# Nanobody mutations against a family I36 peptidase inhibitor

A leucine on one strand of the target, a family I36 peptidase inhibitor, lay where all three CDR loops of the starting nanobody met. All structures and binding effects here were computed, not measured, and may be mistaken.

Target sequence: MFIPRTKIRGAATAAAMAATLIGLGAGTAGAADWPPLQEGGYLYAGSNGSGTVTAVDLDDLGTCHTPSRASLSIQIVSGSRSVVVYSGAGCTGASWASGSLAQSNLPWAALSYRVVPA

Starting nanobody: QVQLVETGGGLVQAGGSLRLSCVASGGTSSINSIGWFRQAPGKERDFVAGIIWSNGGKYYQDSVKGRFTISRDNAKNTVYLQMNSLKPEDTAVYYCKADLSYSPDYPGGGYVWGRGTLVTVSS

Modelled complex:
Amino acid sequence: MFIPRTKIRGAATAAAMAATLIGLGAGTAGAADWPPLQEGGYLYAGSNGSGTVTAVDLDDLGTCHTPSRASLSIQIVSGSRSVVVYSGAGCTGASWASGSLAQSNLPWAALSYRVVPA
Amino acid sequence: QVQLVETGGGLVQAGGSLRLSCVASGGTSSINSIGWFRQAPGKERDFVAGIIWSNGGKYYQDSVKGRFTISRDNAKNTVYLQMNSLKPEDTAVYYCKADLSYSPDYPGGGYVWGRGTLVTVSS
């Protein structure tokens, strides 16, 4: 989520800032409204690429990360990396590997992840 | 099990065109994406282009944008790579790869590779 930083003058623009360019996706946000694909790995707190994003460092191989928020979806475009997500913190529990090119809701809420070669 | 077979490789003159095909079979409802990769002798395997199965979203390596086009024939479970304006630098073995969604057959996700098809671009 981003907030345009315009000069706020009265309270009137606060509501408009919360609804920033609502026509761009707010009125039709659904299963088909993923962010555009871009190179890199991105875990999202919501489904369909929504909510707070965790940008994955695809060069940090093997290190387990436990973000403060669970992830419900992923986009990844990589030539040589995969994200493995885990249902438990500290890379415990069930796991699911994304592969190198994916846009998918996760099979369960992921609490942790690591990057592996793919 | 998902299986991928590439066809369409061969020898072509610089400036020429080829179309590669990647035919998917065996549990194709588990496919999340199909991608094309290439490996020249002594080089690491490089991503070329890919397509997301569910919505047709596409991504291209910068060096092939405007020259290569990826497409999918939904009825045939086939992904094509149309390669135009070929250069000697495009010489490589081209592989297709399927990245897999969650399913009973693939609960941990993962991926499968095809066997590859050789493309040689002569100067």

Numbering is sequential along each chain, with no antibody scheme applied. That leucine, target L101, was touched by binder S33 (CDR1) and I52 (CDR2), while S33 and D99 (CDR3) hydrogen-bonded to its backbone. Each trial mutated the running best, initially the starting nanobody, and was compared with it.

## Trial 1: G57A, G108R

G57 in CDR2 grazed target L37, and G108 in CDR3 made a backbone hydrogen bond with target A97. Together the mutations were predicted to improve binding greatly, and both were carried forward.

A57 packed against target L37, and R108 kept the backbone bond. Binder Y59 gained contact with target L37 and Q38 but lost its hydrogen bond to E39, and binder G110 lost its bond to target A97. Better burial of the leucine may have helped, though neither mutation was tested alone.

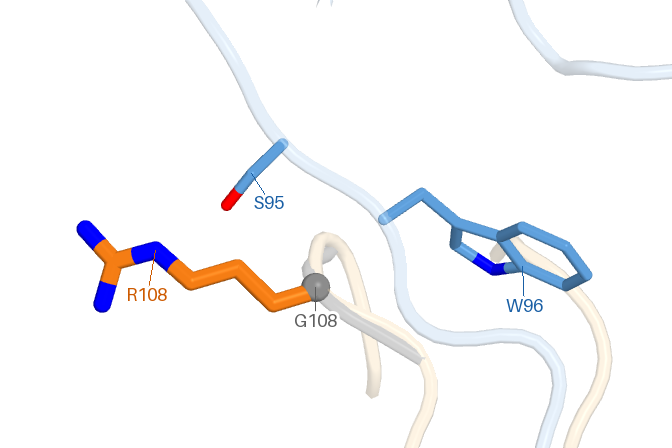
G108R near target S95 and W96, with the old side chain gray, the new one orange and target residues blue. These views use one predicted model apiece and draw its polar contacts as dashes; only those that persist from model to model count as bonds in the text.

## Trial 2: R108L

R108 held target A97 through its backbone. With leucine there, predicted binding was essentially unchanged, and arginine stayed.

The bond survived, although binder Y59 lost contact with target E39. Since a charged and a nonpolar side chain fared alike, the backbone probably supplied what mattered here.

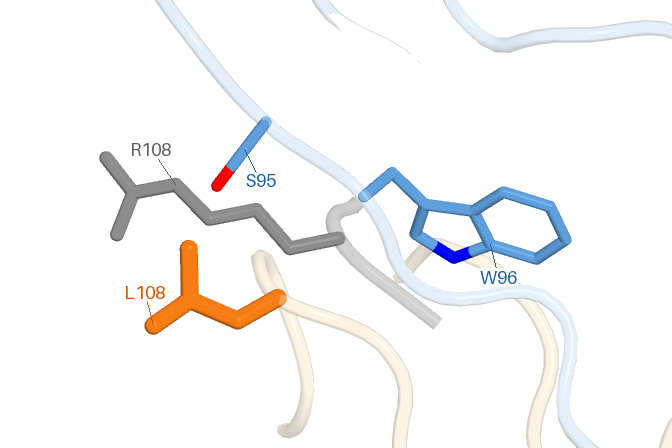
R108L beside target S95 and W96.

## Trial 3: S33P, Y59F, D99Y

S33 bonded to the backbone of target L101, D99 to that of S100 and L101, and Y59 in CDR2 lay against target L37, Q38, E39 and V77. The combination was predicted to impair binding severely.

No reliable pose emerged. Losing both the serine hydroxyl and the aspartate carboxylate could have left the target backbone without partners, but the mutations' effects could not be separated.

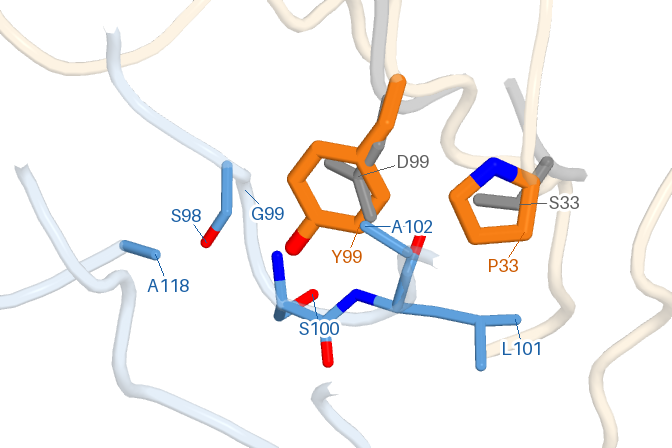
D99Y and S33P laid onto the earlier pose, near target G99, S100 and L101.

## Trial 4: I52P

I52 rested against target L37, L101, A102 and Q103. Proline was predicted to destabilize the complex greatly.

P52 reached only L37 and L101. The nanobody shifted, gaining hydrogen bonds elsewhere but losing the one between R108 and target A97. Proline probably covered this patch less well and may have strained CDR2.

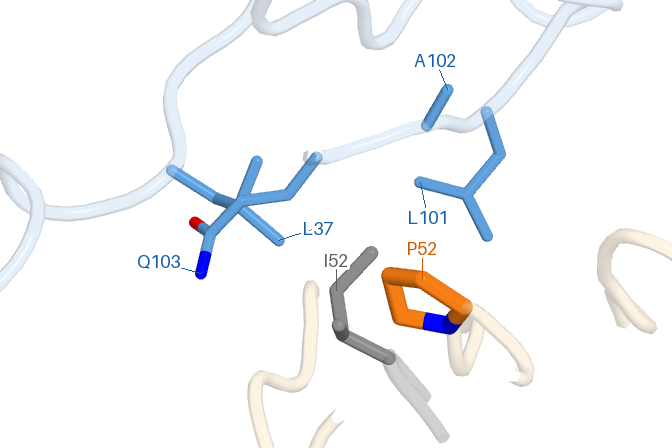
I52P with target L37, L101, A102 and Q103.

## Trial 5: I52F, D99W

I52 covered the patch between target L37 and Q103, while D99 bonded to the backbone of target S100 and L101. Predicted binding was sharply reduced.

F52 retained the isoleucine's partners, and W99 lay against target G99, S100 and L101 without the hydrogen bonds. Nonpolar contact may have been a poor substitute for those bonds, though the ring at 52 could also have fitted badly.

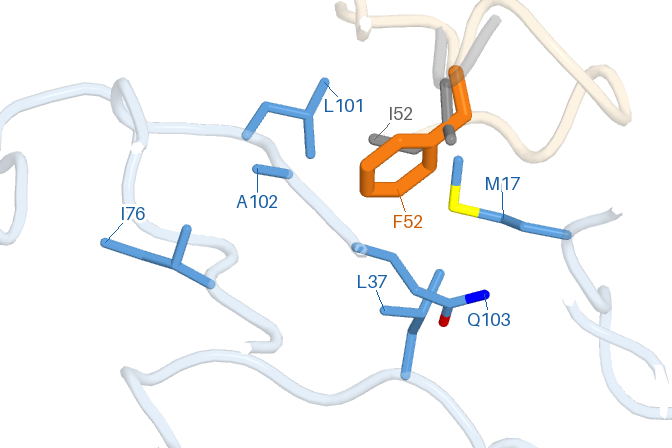
I52F near target L37, L101 and Q103, with the old binder laid onto the new pose.

## Trial 6: P107W

Binder P107 in CDR3 brushed target S95 and W96. Tryptophan was predicted to impair binding.

W107 found no lasting contact, the pose moved, and binder Y102 came away from target W96 and P107. The proline may have held CDR3 in a shape that positioned the tyrosine.

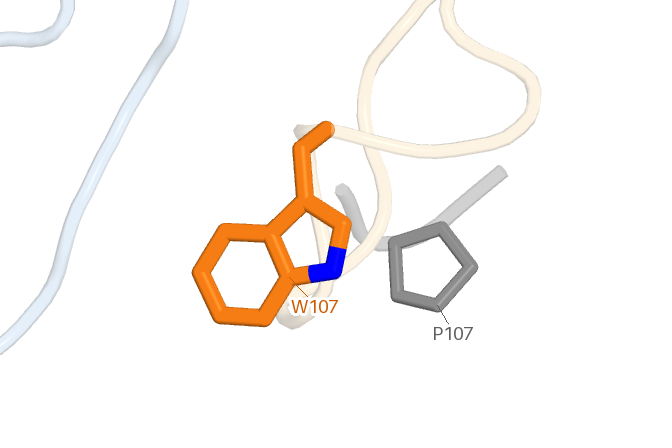
P107W with the old binder laid onto the new pose and no target residue close enough to draw.

## Trial 7: N32Q, Y102I

N32 in CDR1 lay against target A102, and Y102 in CDR3 against target W96 and P107. The pair was predicted to destabilize the complex.

In a shifted pose, Q32 only skimmed target residues W96 through G99, and I102 hardly reached target A97. An aromatic ring suits tryptophan and proline surfaces, so its loss was a plausible cause, as was the longer amide at 32.

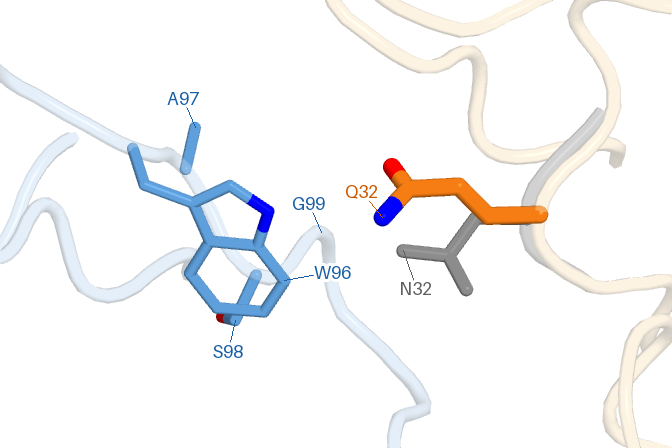
N32Q near target W96, A97, S98 and G99, with the old binder laid onto the new pose.

## Trial 8: S101N

Binder S101 in CDR3 made glancing contact with target W96. Asparagine improved predicted binding and joined the running best.

N101 touched target W96 and S104 only lightly, but binder N32 gained a hydrogen bond to the backbone of target Q103. The benefit may therefore have been indirect, through better seating of CDR1.

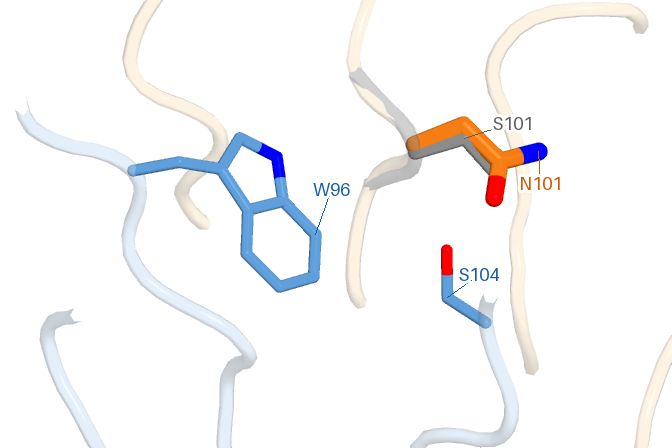
S101N near target W96 and S104, with the old binder laid onto the new pose.

## Trial 9: I52Y

I52 sat against target L37, L101, A102 and Q103. With tyrosine in its place, predicted binding was greatly reduced.

Y52 kept only Q103. As the pose shifted, binder A57 left target L37 and binder N32 lost its hydrogen bond. Taken with the smaller proline, this suggested that the patch needed isoleucine's particular shape.

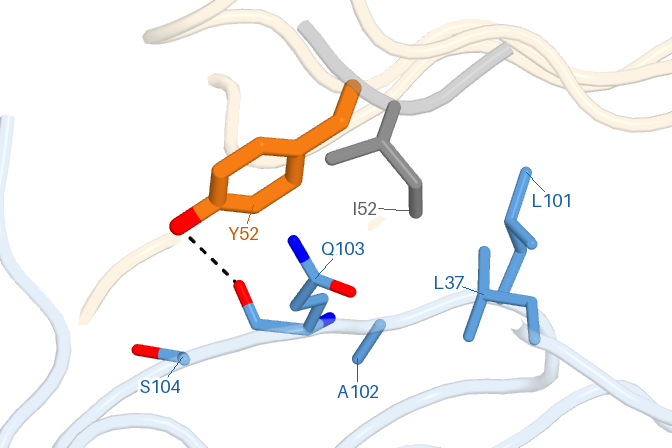
I52Y with target L37, L101, A102, Q103 and S104.

## Trial 10: W53F, G56D, D105S

W53 and G56 in CDR2 and D105 in CDR3 had no persistent contact with the target. The mutations were predicted to stabilize the complex, and all three were kept.

The new residues also stayed clear of the target, but binder N55 gained a hydrogen bond to target Q103. Its mutated neighbors may have adjusted the CDR2 turn, though no single mutation could be credited.

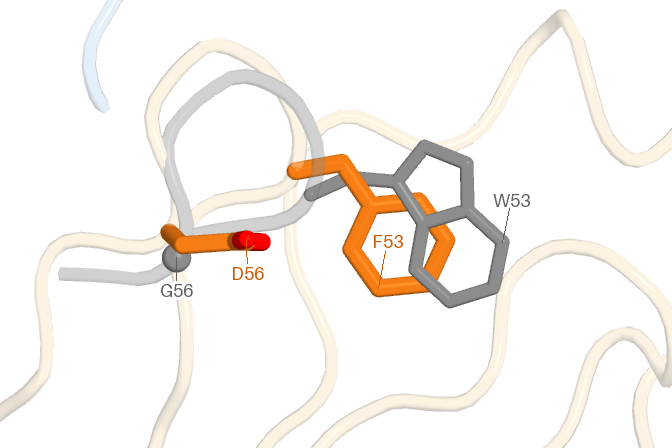
W53F and G56D, with no target residue close enough to draw.

## Trial 11: I34W, N55L

I34 in CDR1 grazed target L101, and N55 in CDR2 bonded to target Q103. These mutations were predicted to impair binding severely.

W34 made no sustained target contact, while L55 lay against Q103, unable to hydrogen-bond through its side chain. The nanobody moved, and its N32 and A57 lost their contacts. Either the missing amide or crowding by tryptophan beneath CDR1 could have been responsible.

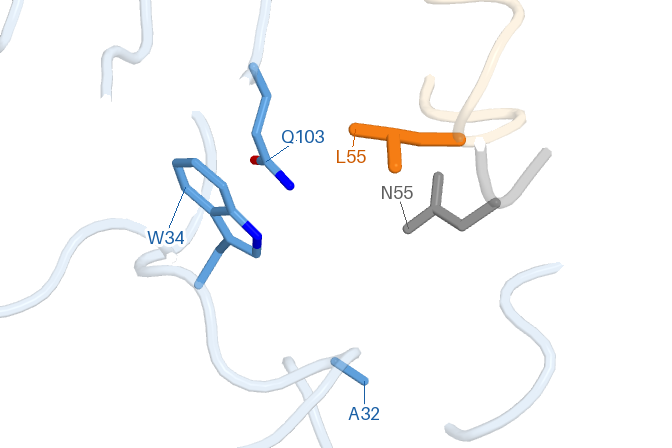
N55L near target A32, W34 and Q103.

## Trial 12: I52E, Y59F

I52 covered target L37, L101, A102 and Q103, and Y59 touched target L37, Q38 and V77. Predicted binding was much reduced.

E52 lost Q103, and F59 exchanged Q38 for L101. The hydrogen bonds from binder N32 and N55 to target Q103 disappeared. Placing a charge against two leucines was the likelier problem, although Y59F was never isolated.

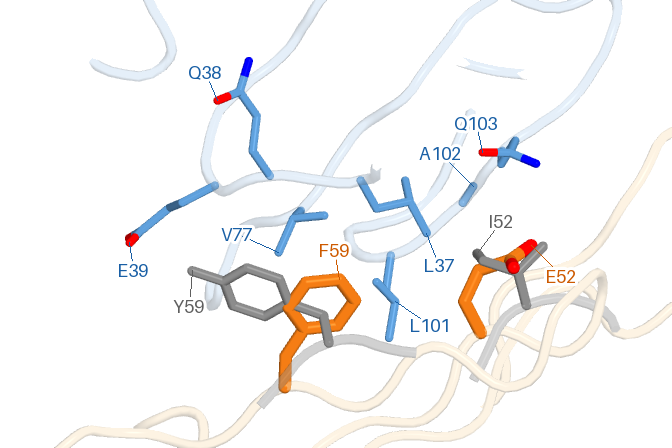
I52E and Y59F with target L37, Q38, V77, L101 and Q103.

## Trial 13: N55R, A57V, G110F

N55 bonded to target Q103, A57 rested on target L37, and G110 in CDR3 brushed target A97. The set was predicted to destabilize the complex.

R55 merely grazed target A32, V57 stayed on L37, and F110 found no regular partner. Binder N32 also lost its contacts. As in trial 11, losing the bonds to Q103 may have contributed, but any of the added bulk could have mattered.

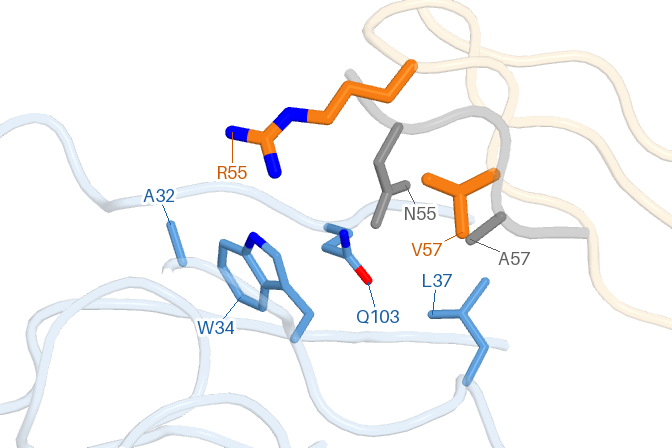
N55R and A57V near target A32, W34, L37 and Q103.

## Trial 14: I51T, Y59W

I51 in CDR2 lightly touched target L101, while Y59 lay on target L37, Q38 and V77. Predicted binding stayed about level, and neither mutation was kept.

T51 remained peripheral. W59 held V77 and traded L37 and Q38 for E39, while framework F47 gained contact with target G79 and L101. Gains and losses may have balanced, suggesting room for another aromatic residue at 59.

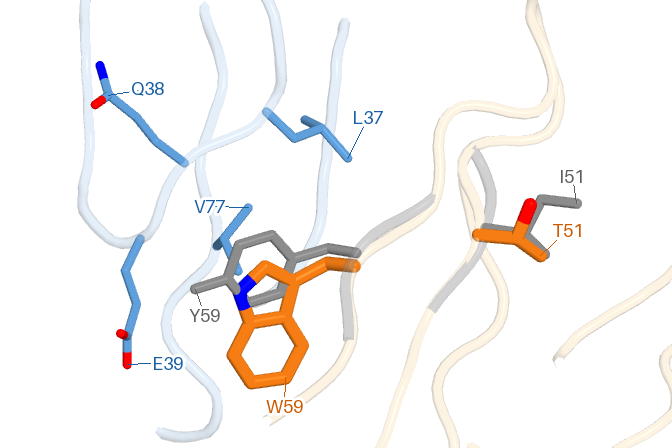
Y59W and I51T with target L37, Q38, E39 and V77.

## Trial 15: G35F

G35, at the end of CDR1, only just reached target L101. Phenylalanine was predicted to destabilize the complex greatly.

The variant yielded no trustworthy pose. Glycine probably left room for the target leucine, space that a ring would have filled.

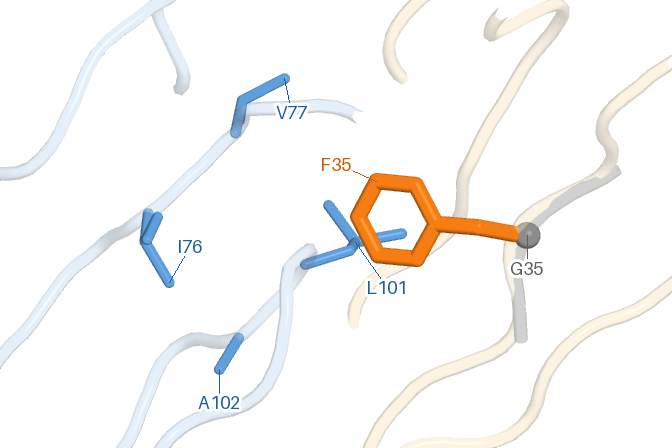
G35F laid onto the earlier pose, near target I76, V77, L101 and A102.

## Trial 16: N32S, A57I

N32 touched target A102 and bonded to the backbone of Q103, and A57 sat on target L37. Predicted binding was greatly reduced.

S32 lost steady contact, while I57 still met L37. Hydrogen bonds from binder N55 and R108 also vanished. Serine may have been too short where glutamine was too long, or isoleucine too bulky at 57; neither position was varied alone.

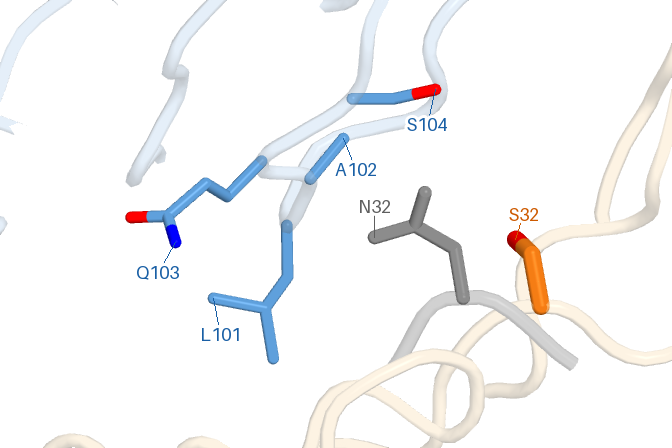
N32S near target L101, A102, Q103 and S104.

## Trial 17: K97L, D99A, Y111M

In CDR3, K97 bonded to target S100, D99 to the backbone of target S100 and L101, and Y111 lay against target A118. The mutations were predicted to impair binding.

L97 lost contact and A99 barely reached the target, while M111 kept A118 and added G99. The lost hydrogen bonds probably outweighed that extra packing, although the causes were not isolated.

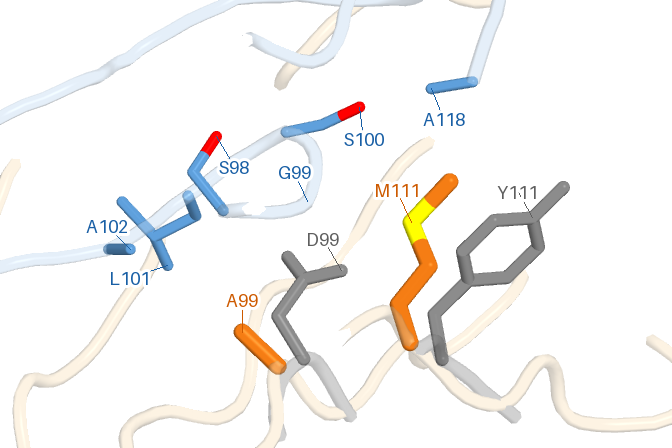
D99A and Y111M near target G99, S100, L101 and A118.

## What the predictions favor

The best design overall came from trial 10 and carried W53F, G56D, G57A, S101N, D105S and G108R. Its interface was modelled confidently, and its predicted binding was greatly improved over the start.

Final nanobody: QVQLVETGGGLVQAGGSLRLSCVASGGTSSINSIGWFRQAPGKERDFVAGIIFSNDAKYYQDSVKGRFTISRDNAKNTVYLQMNSLKPEDTAVYYCKADLNYSPSYPRGGYVWGRGTLVTVSS

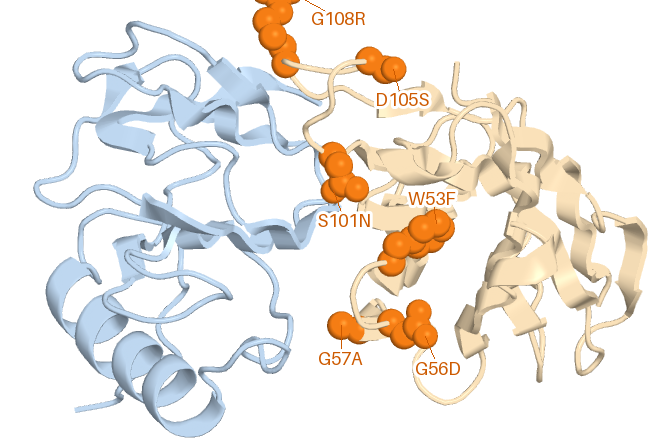
The final complex, with the target pale blue, the binder pale orange and side chains that differ from the start as orange spheres.

The predictions favored a close nonpolar fit around target L101 and L37: isoleucine at binder 52, glycine at 35 and, less certainly, alanine at 57. Short polar residues surrounded this patch. Binder S33 and D99 bonded to the target backbone around L101, N32 and N55 to target Q103, and K97 to target S100, although these were only mutated in combinations.

Aromatics covered the edges, with binder Y59 on target L37 and V77, Y102 on W96 and P107, F37 on G79 and Y111 on A118. Binder 108 bonded through its backbone and accepted arginine or leucine. Asparagine at binder 101 and proline at binder 107 were favored despite little direct contact.

The changes to avoid, by these predictions, were a ring or a likely buried charge at binder 52, bulk at 35, tryptophan at 107, and combinations that traded the hydrogen-bonding side chains for nonpolar ones.